# Side-chain requirements of a minibinder against ApaG

The target is the Co2+/Mg2+ efflux protein ApaG from a Gammaproteobacteria bacterium.

Target sequence: MEASEFIKIDVTTSYIREQSDPVCGRYVFSYSIKIRNDGDERVRLLRRYWHIRDEIGKIQEVNGDGVVGQKPVILPKQTFEYTSAAIISTETGTMRGNYEMEYLSGEKFIAPVDPFLLAIPHVTH

Starting minibinder sequence: MSERERLERLAEEVKRALERGDEEEVERILREYARRYPPKRMIIALVGDPYFILLTPKGVKLHEIG

All structures and changes in binding described here are predictions of a computational model rather than experimental observations.

## The binder's strands and neighboring loops

The first candidate mutates binder Ile44 to Ala and Phe52 to His, and it is a poorer predicted binder than the starting design. Ile44, on the first strand, originally lies against target Ser30 and makes a backbone hydrogen bond to target Gln19, while Phe52, on the second strand, covers target Ser84 and Ala85. The variant has no reliable docked structure. Both mutations remove nonpolar surface, but their effects cannot be separated.

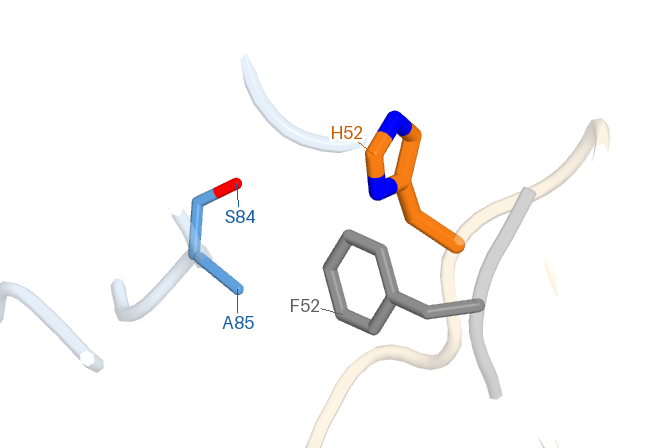
Phe52 to His, overlaid on the earlier pose beside target Ser84 and Ala85, with the old side chain gray, the new one orange and target residues blue. Throughout, dashed lines are the polar contacts of just the one model drawn; the text goes by what most predictions agree on, which may be fewer bonds.

Changing binder Ala45 to Gln together with Gly66 to Ala gives a predicted gain. Position 45, on the first strand, only grazes target Gln19 before and after. Position 66, the C-terminus, keeps its backbone hydrogen bonds to target Tyr31, Arg48 and Ala85. Alanine may steady the chain end, but the unchanged contacts do not explain the gain, and neither mutation can be credited alone. This candidate becomes the incumbent.

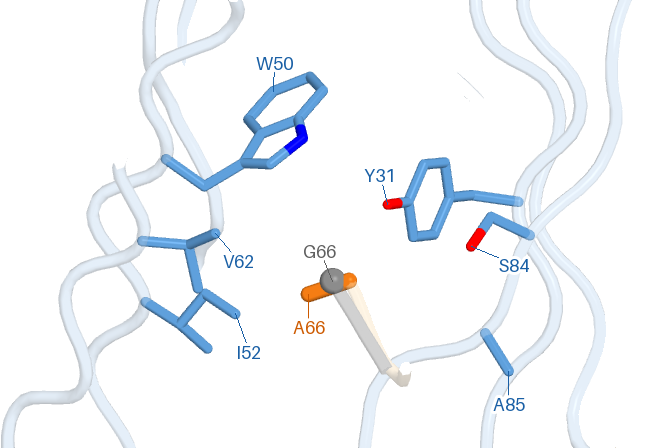
Gly66 to Ala, with target Tyr31, Trp50, Ile52, Val62, Ser84 and Ala85.

With binder Phe52 mutated to Gln, the modelled interaction gets weaker. The ring's packing is replaced by hydrogen bonds to target Ser84 and the backbone of target Ala85. Nearby binder residues pick up contacts, although Ile65 loses its contact with target Ala85. Polar groups must shed water to pair, so the new bonds probably fail to repay the loss of a buried aromatic face.

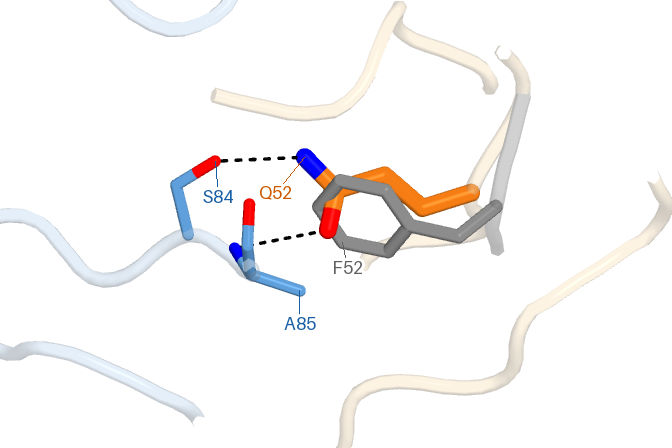
Phe52 to Gln, beside target Ser84 and Ala85.

Mutating binder Leu46 to Lys and Phe52 to Asp produces a large predicted loss. In the incumbent, Leu46 on the first strand rests against target Gln19 and Ile87, with its backbone bonded to Gln19, and Phe52 lies over target Ser84 and Ala85. The model cannot place the variant with confidence. Burying charge at either site is a plausible cause.

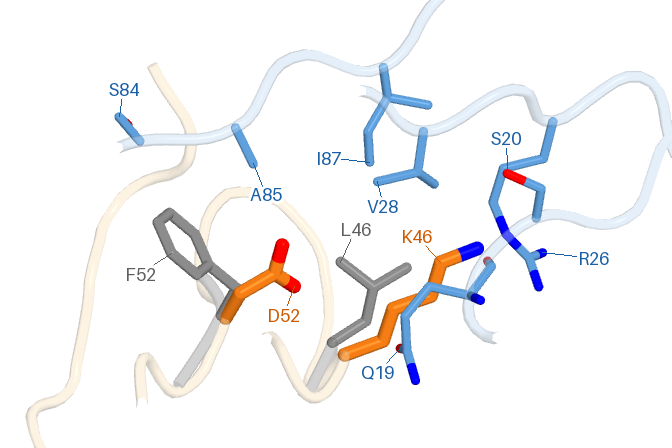
Leu46 to Lys and Phe52 to Asp, overlaid on the earlier pose near target Gln19, Val28, Ser84, Ala85 and Ile87.

Binder Phe52 to Val is disfavored by the calculation. Valine makes no lasting contact with the target, and additions elsewhere, including a salt bridge from binder Glu64 to target Arg48, do not compensate. Being nonpolar is apparently not enough at position 52, where the side chain also needs the reach to cover target Ser84 and Ala85.

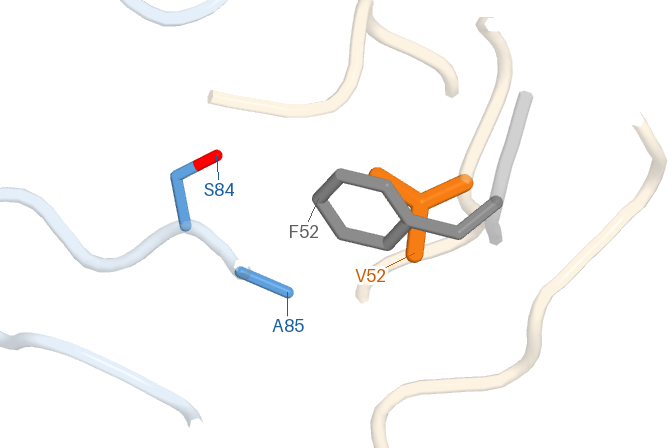
Phe52 to Val, with target Ser84 and Ala85.

The next candidate combines binder Met42 to Leu with Leu54 to Tyr, and its predicted affinity is much lower. Met42, in the loop before the first strand, had leaned on target Thr83, which Leu54 on the second strand only brushed. No dependable binding mode remains. A branched side chain at 42 or a bulkier one at 54 could crowd this spot, but the pair does not reveal which matters.

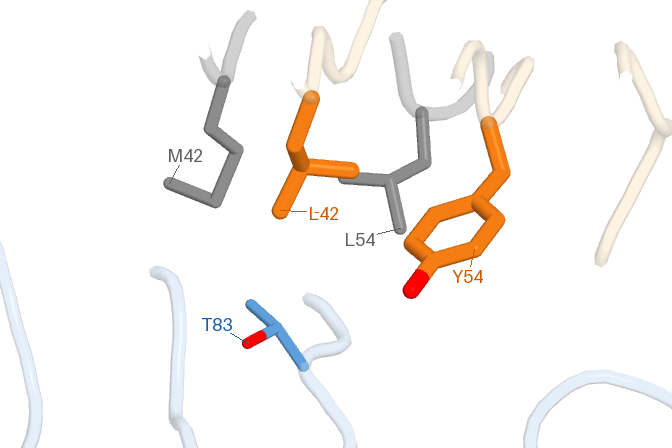
Met42 to Leu and Leu54 to Tyr, around target Thr83.

When binder Ile44 alone is changed to Gln, the result is a far poorer predicted binder. The isoleucine sits against target Ser30, whereas the glutamine variant yields no trustworthy complex. A flexible, polar side chain seems a poor substitute for compact hydrocarbon here, even though the neighboring serine is itself polar.

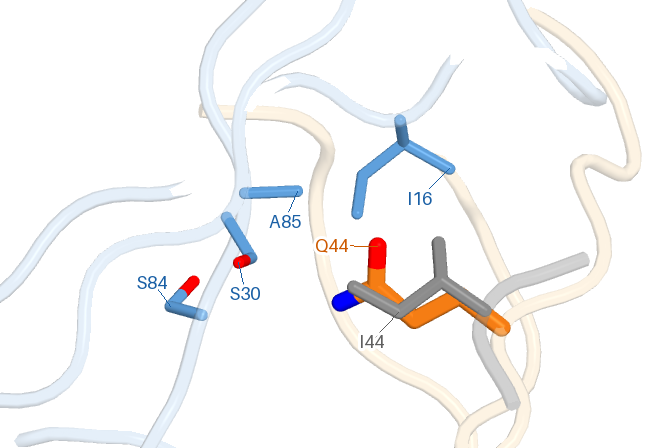
Ile44 to Gln, overlaid on the earlier pose among target Ile16, Ser30, Ser84 and Ala85.

## The binder's C-terminal residues

Binder Ile65 to Val is favored by the calculation. Although shorter by one carbon, valine retains the packing against target Ala85 and Ile87, and binder Ile44 now also reaches target Ile16. The smaller side chain may let the binder settle more closely against the target's strands. Val65 is carried forward in the new incumbent.

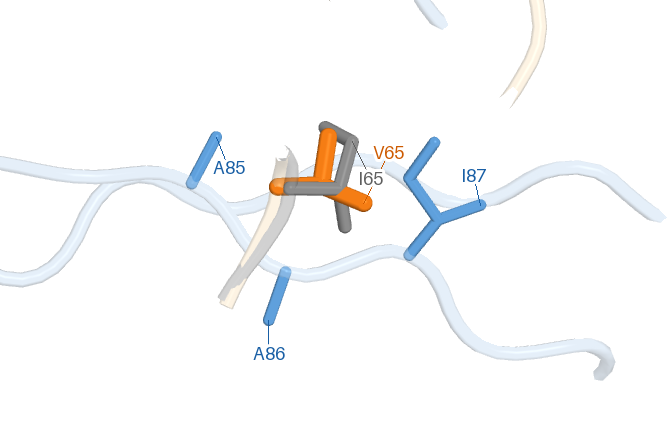
Ile65 to Val, beside target Ala85, Ala86 and Ile87.

Mutating binder Ala66 to Leu gives a predicted loss. In the current incumbent, the Ala66 backbone is hydrogen-bonded to target Tyr31, Arg48, Trp50 and Ala85. Leucine exchanges the Trp50 bond for one to target Ser84 and adds packing against target Ile52, Val62 and Ala86. Meanwhile binder Ile44 gains a backbone bond to target Gln19 but leaves target Ile16 and Ala85. Accommodating the larger residue may therefore displace useful packing elsewhere.

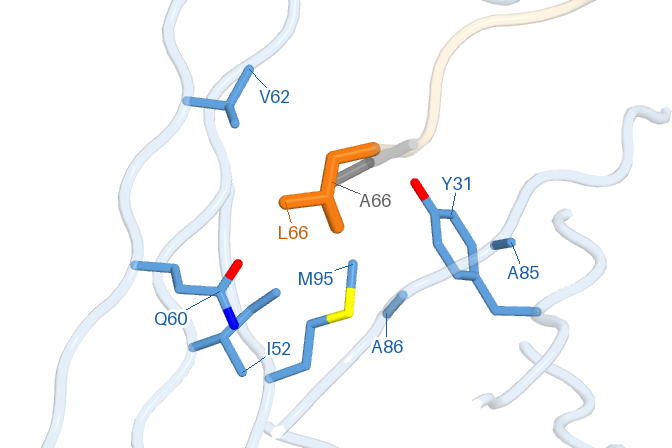
Ala66 to Leu, among target Tyr31, Ile52, Val62, Ala85 and Ala86.

Predicted affinity is also lower with binder Ala66 changed to Arg. The long side chain runs along target Ile52 and Val62 and hydrogen-bonds to target Gln60, but the backbone bond to target Trp50 disappears. Binder Ile44 again parts from target Ile16 and Ala85, and binder Val65 from target Ile87. Since leucine and arginine differ so much in chemistry, their shared problem is probably size.

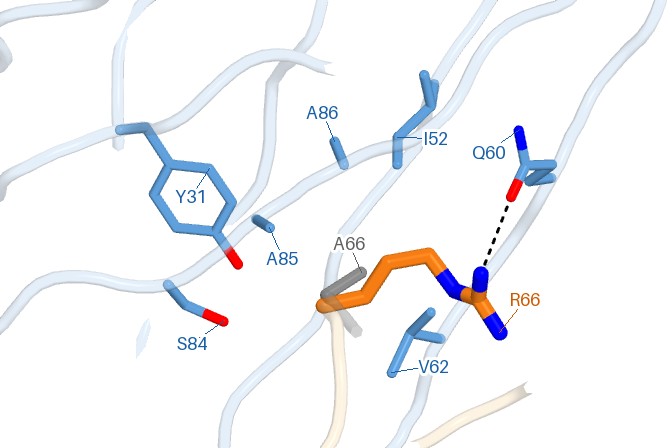
Ala66 to Arg, with target Tyr31, Ile52, Gln60, Val62 and Ala85.

For binder Ala66 to Ile, the modelled interaction gets much weaker. The backbone hydrogen bonds made by alanine give way to an uncertain docking arrangement. Isoleucine branches directly beside the backbone, which may make its bulk even harder to fit than that of leucine or arginine.

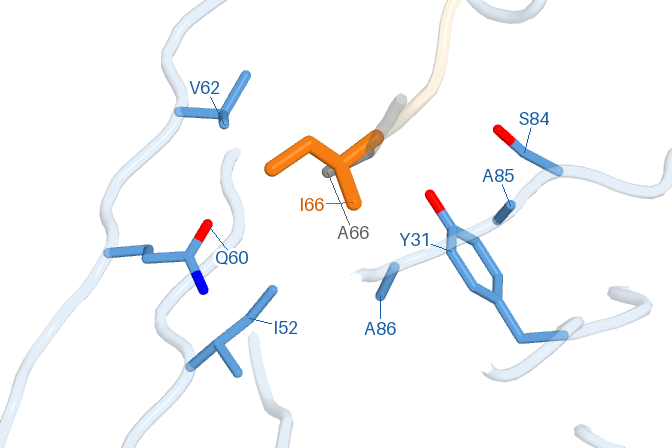
Ala66 to Ile, surrounded by target Tyr31, Ile52, Val62, Ser84 and Ala85.

## The first strand and the binder's loops

The candidate with binder Leu46 mutated to Met is a better predicted binder. Methionine preserves the backbone hydrogen bond to target Gln19 and the packing on target Gln19 and Ile87, and it extends to target Val28. A salt bridge also forms between binder Asp49 and target Arg26. The longer, unbranched side chain appears to fill this largely nonpolar patch more completely, and the candidate takes over as the incumbent.

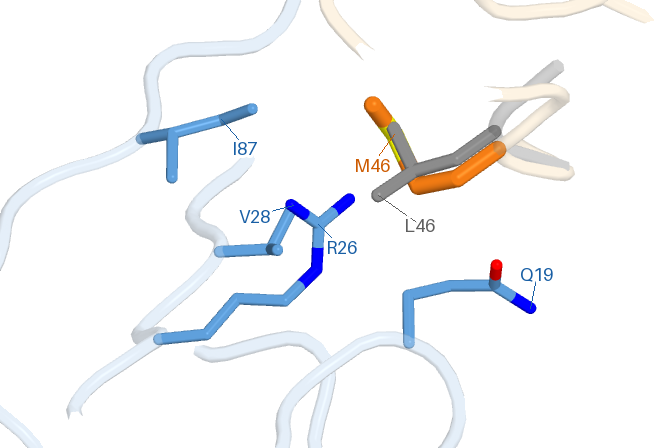
Leu46 to Met, with target Gln19, Arg26, Val28 and Ile87.

Binder Ile44 to Leu, made together with Met46 to Glu, is strongly disfavored by the calculation. Ile44 had been nestled among target Ile16, Ser30 and Ala85, and Met46 among target Gln19, Val28 and Ile87. The variant cannot be docked convincingly. A carboxylate against nonpolar residues is a likely liability, although the altered branching at position 44 may also contribute.

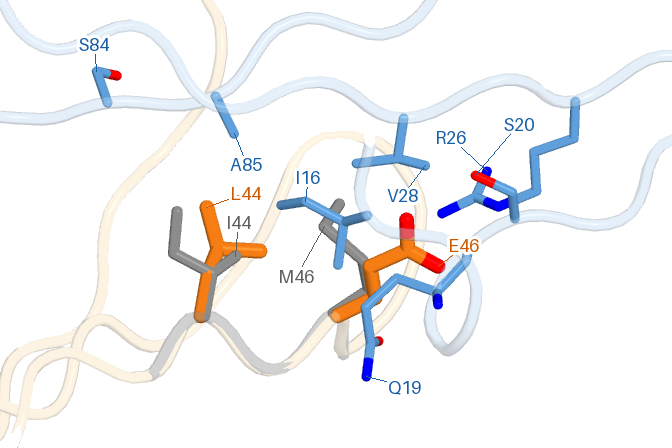
Ile44 to Leu and Met46 to Glu, overlaid on the earlier pose near target Ile16, Gln19, Arg26, Val28 and Ala85.

Replacing binder Met42 with Ser leads to a predicted loss. Serine does not maintain the contact with target Thr83, presumably because it is too short. Binder Ile44, Asp49 and Leu54 find new packing partners, but binder Ala66 loses its backbone bond to target Tyr31, which suggests a shift across the interface.

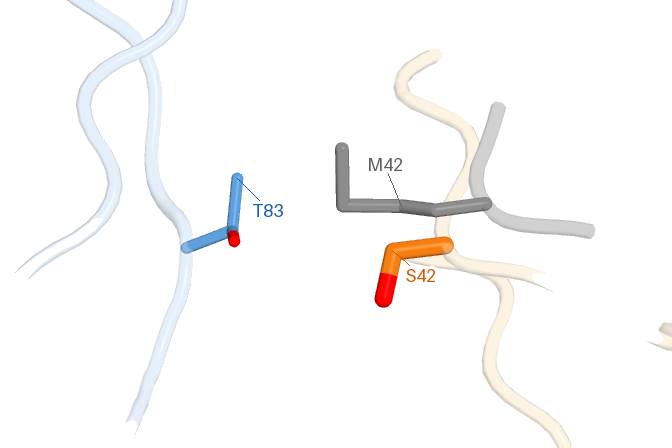
Met42 to Ser, beside target Thr83.

Binder Tyr37 to His leaves predicted affinity essentially unchanged. Neither side chain at this loop position has a persistent contact with the target, which fits the neutral result. The bond from binder Ala66 to target Tyr31 is absent here too, so its loss need not be costly by itself. The incumbent keeps Tyr37.

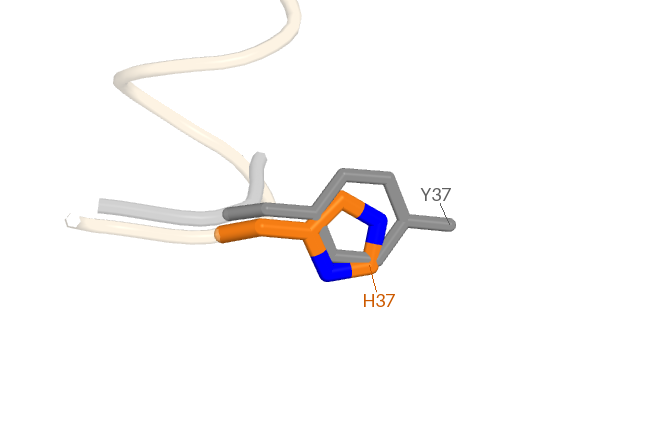
Tyr37 to His, with no target residue near enough to be drawn.

A large predicted loss follows the mutation of binder Val65 to Phe. Valine fits against target Ala85 and Ile87, whereas phenylalanine leaves the binder's placement unresolved. Together with the earlier preference for valine over isoleucine, this suggests that the site has little room to spare.

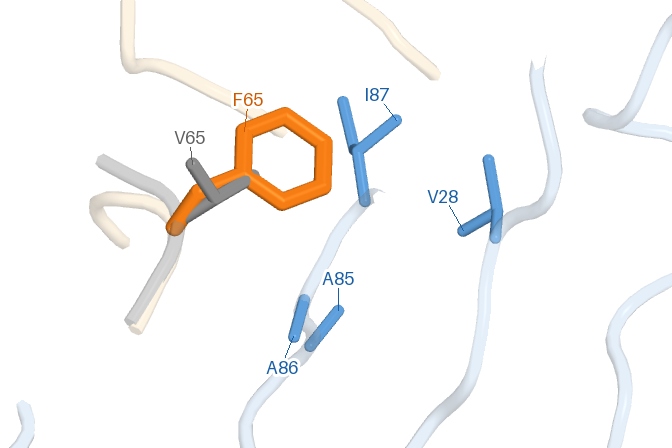
Val65 to Phe, near target Val28, Ala85, Ala86 and Ile87.

Mutating binder Ile44 to Tyr makes the modelled interaction far weaker. Tyrosine still meets target Ile16 and Ser30, trades target Ala85 for Thr83, and has a backbone hydrogen bond to target Gln19. These contacts do not account for so large a drop, though the ring may be too bulky for a space that suits isoleucine.

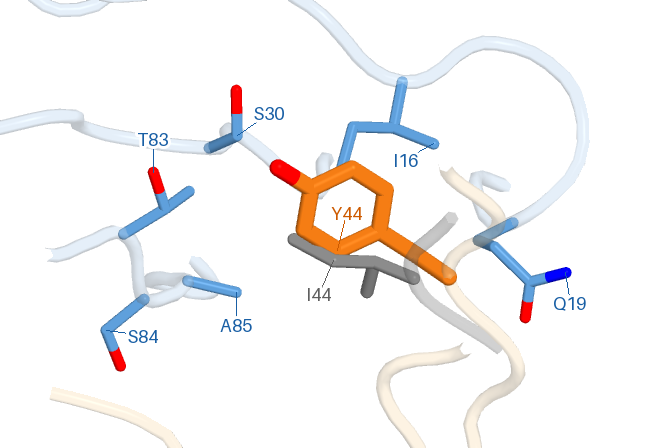
Ile44 to Tyr, among target Ile16, Gln19, Ser30, Thr83 and Ala85.

## The complete interface

The best design overall carries Ala45 to Gln, Leu46 to Met, Ile65 to Val and Gly66 to Ala. It is a much better predicted binder than the starting design, and its interface is modelled with confidence.

Final minibinder sequence: MSERERLERLAEEVKRALERGDEEEVERILREYARRYPPKRMIIQMVGDPYFILLTPKGVKLHEVA

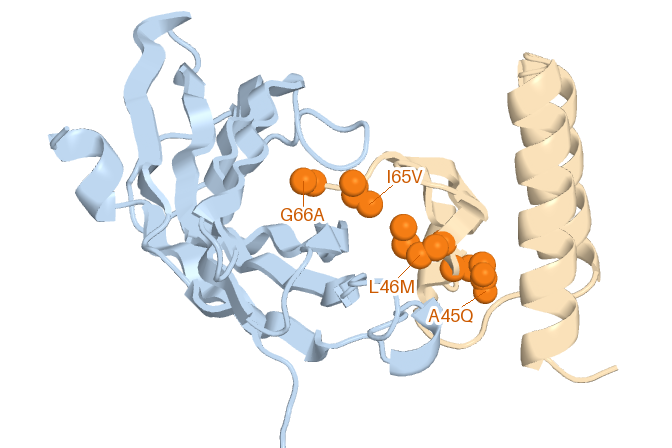
The final complex, with the target pale blue, the binder pale orange and side chains that differ from the start shown as orange spheres.

## What ApaG asks of a binder

The predictions favor closely sized nonpolar side chains along the target's strands. Binder position 44 does best with isoleucine against target Ile16, Ser30 and Ala85, and position 46 with methionine reaching target Gln19, Val28 and Ile87. Position 52 prefers phenylalanine over target Ser84 and Ala85, and position 42 methionine against target Thr83. The C-terminus is best kept small, with valine at 65 against target Ala85 and Ile87 and alanine at 66, whose backbone bonds to target Tyr31, Arg48 and Ala85.

In the final model, binder Gln45 also hydrogen-bonds to target Gln19, binder Asp49 pairs with target Arg26, and binder His63 rests on target Val68, although none of these is tested in isolation.

The calculations argue against bulk at binder positions 44, 65 and 66, short side chains at 42 and 52, and glutamine at 44 or 52. Charge at 46 or 52 also looks unfavorable, on the evidence of paired mutations only. Above all, added contacts do not guarantee a predicted gain, particularly when existing packing is lost along the way.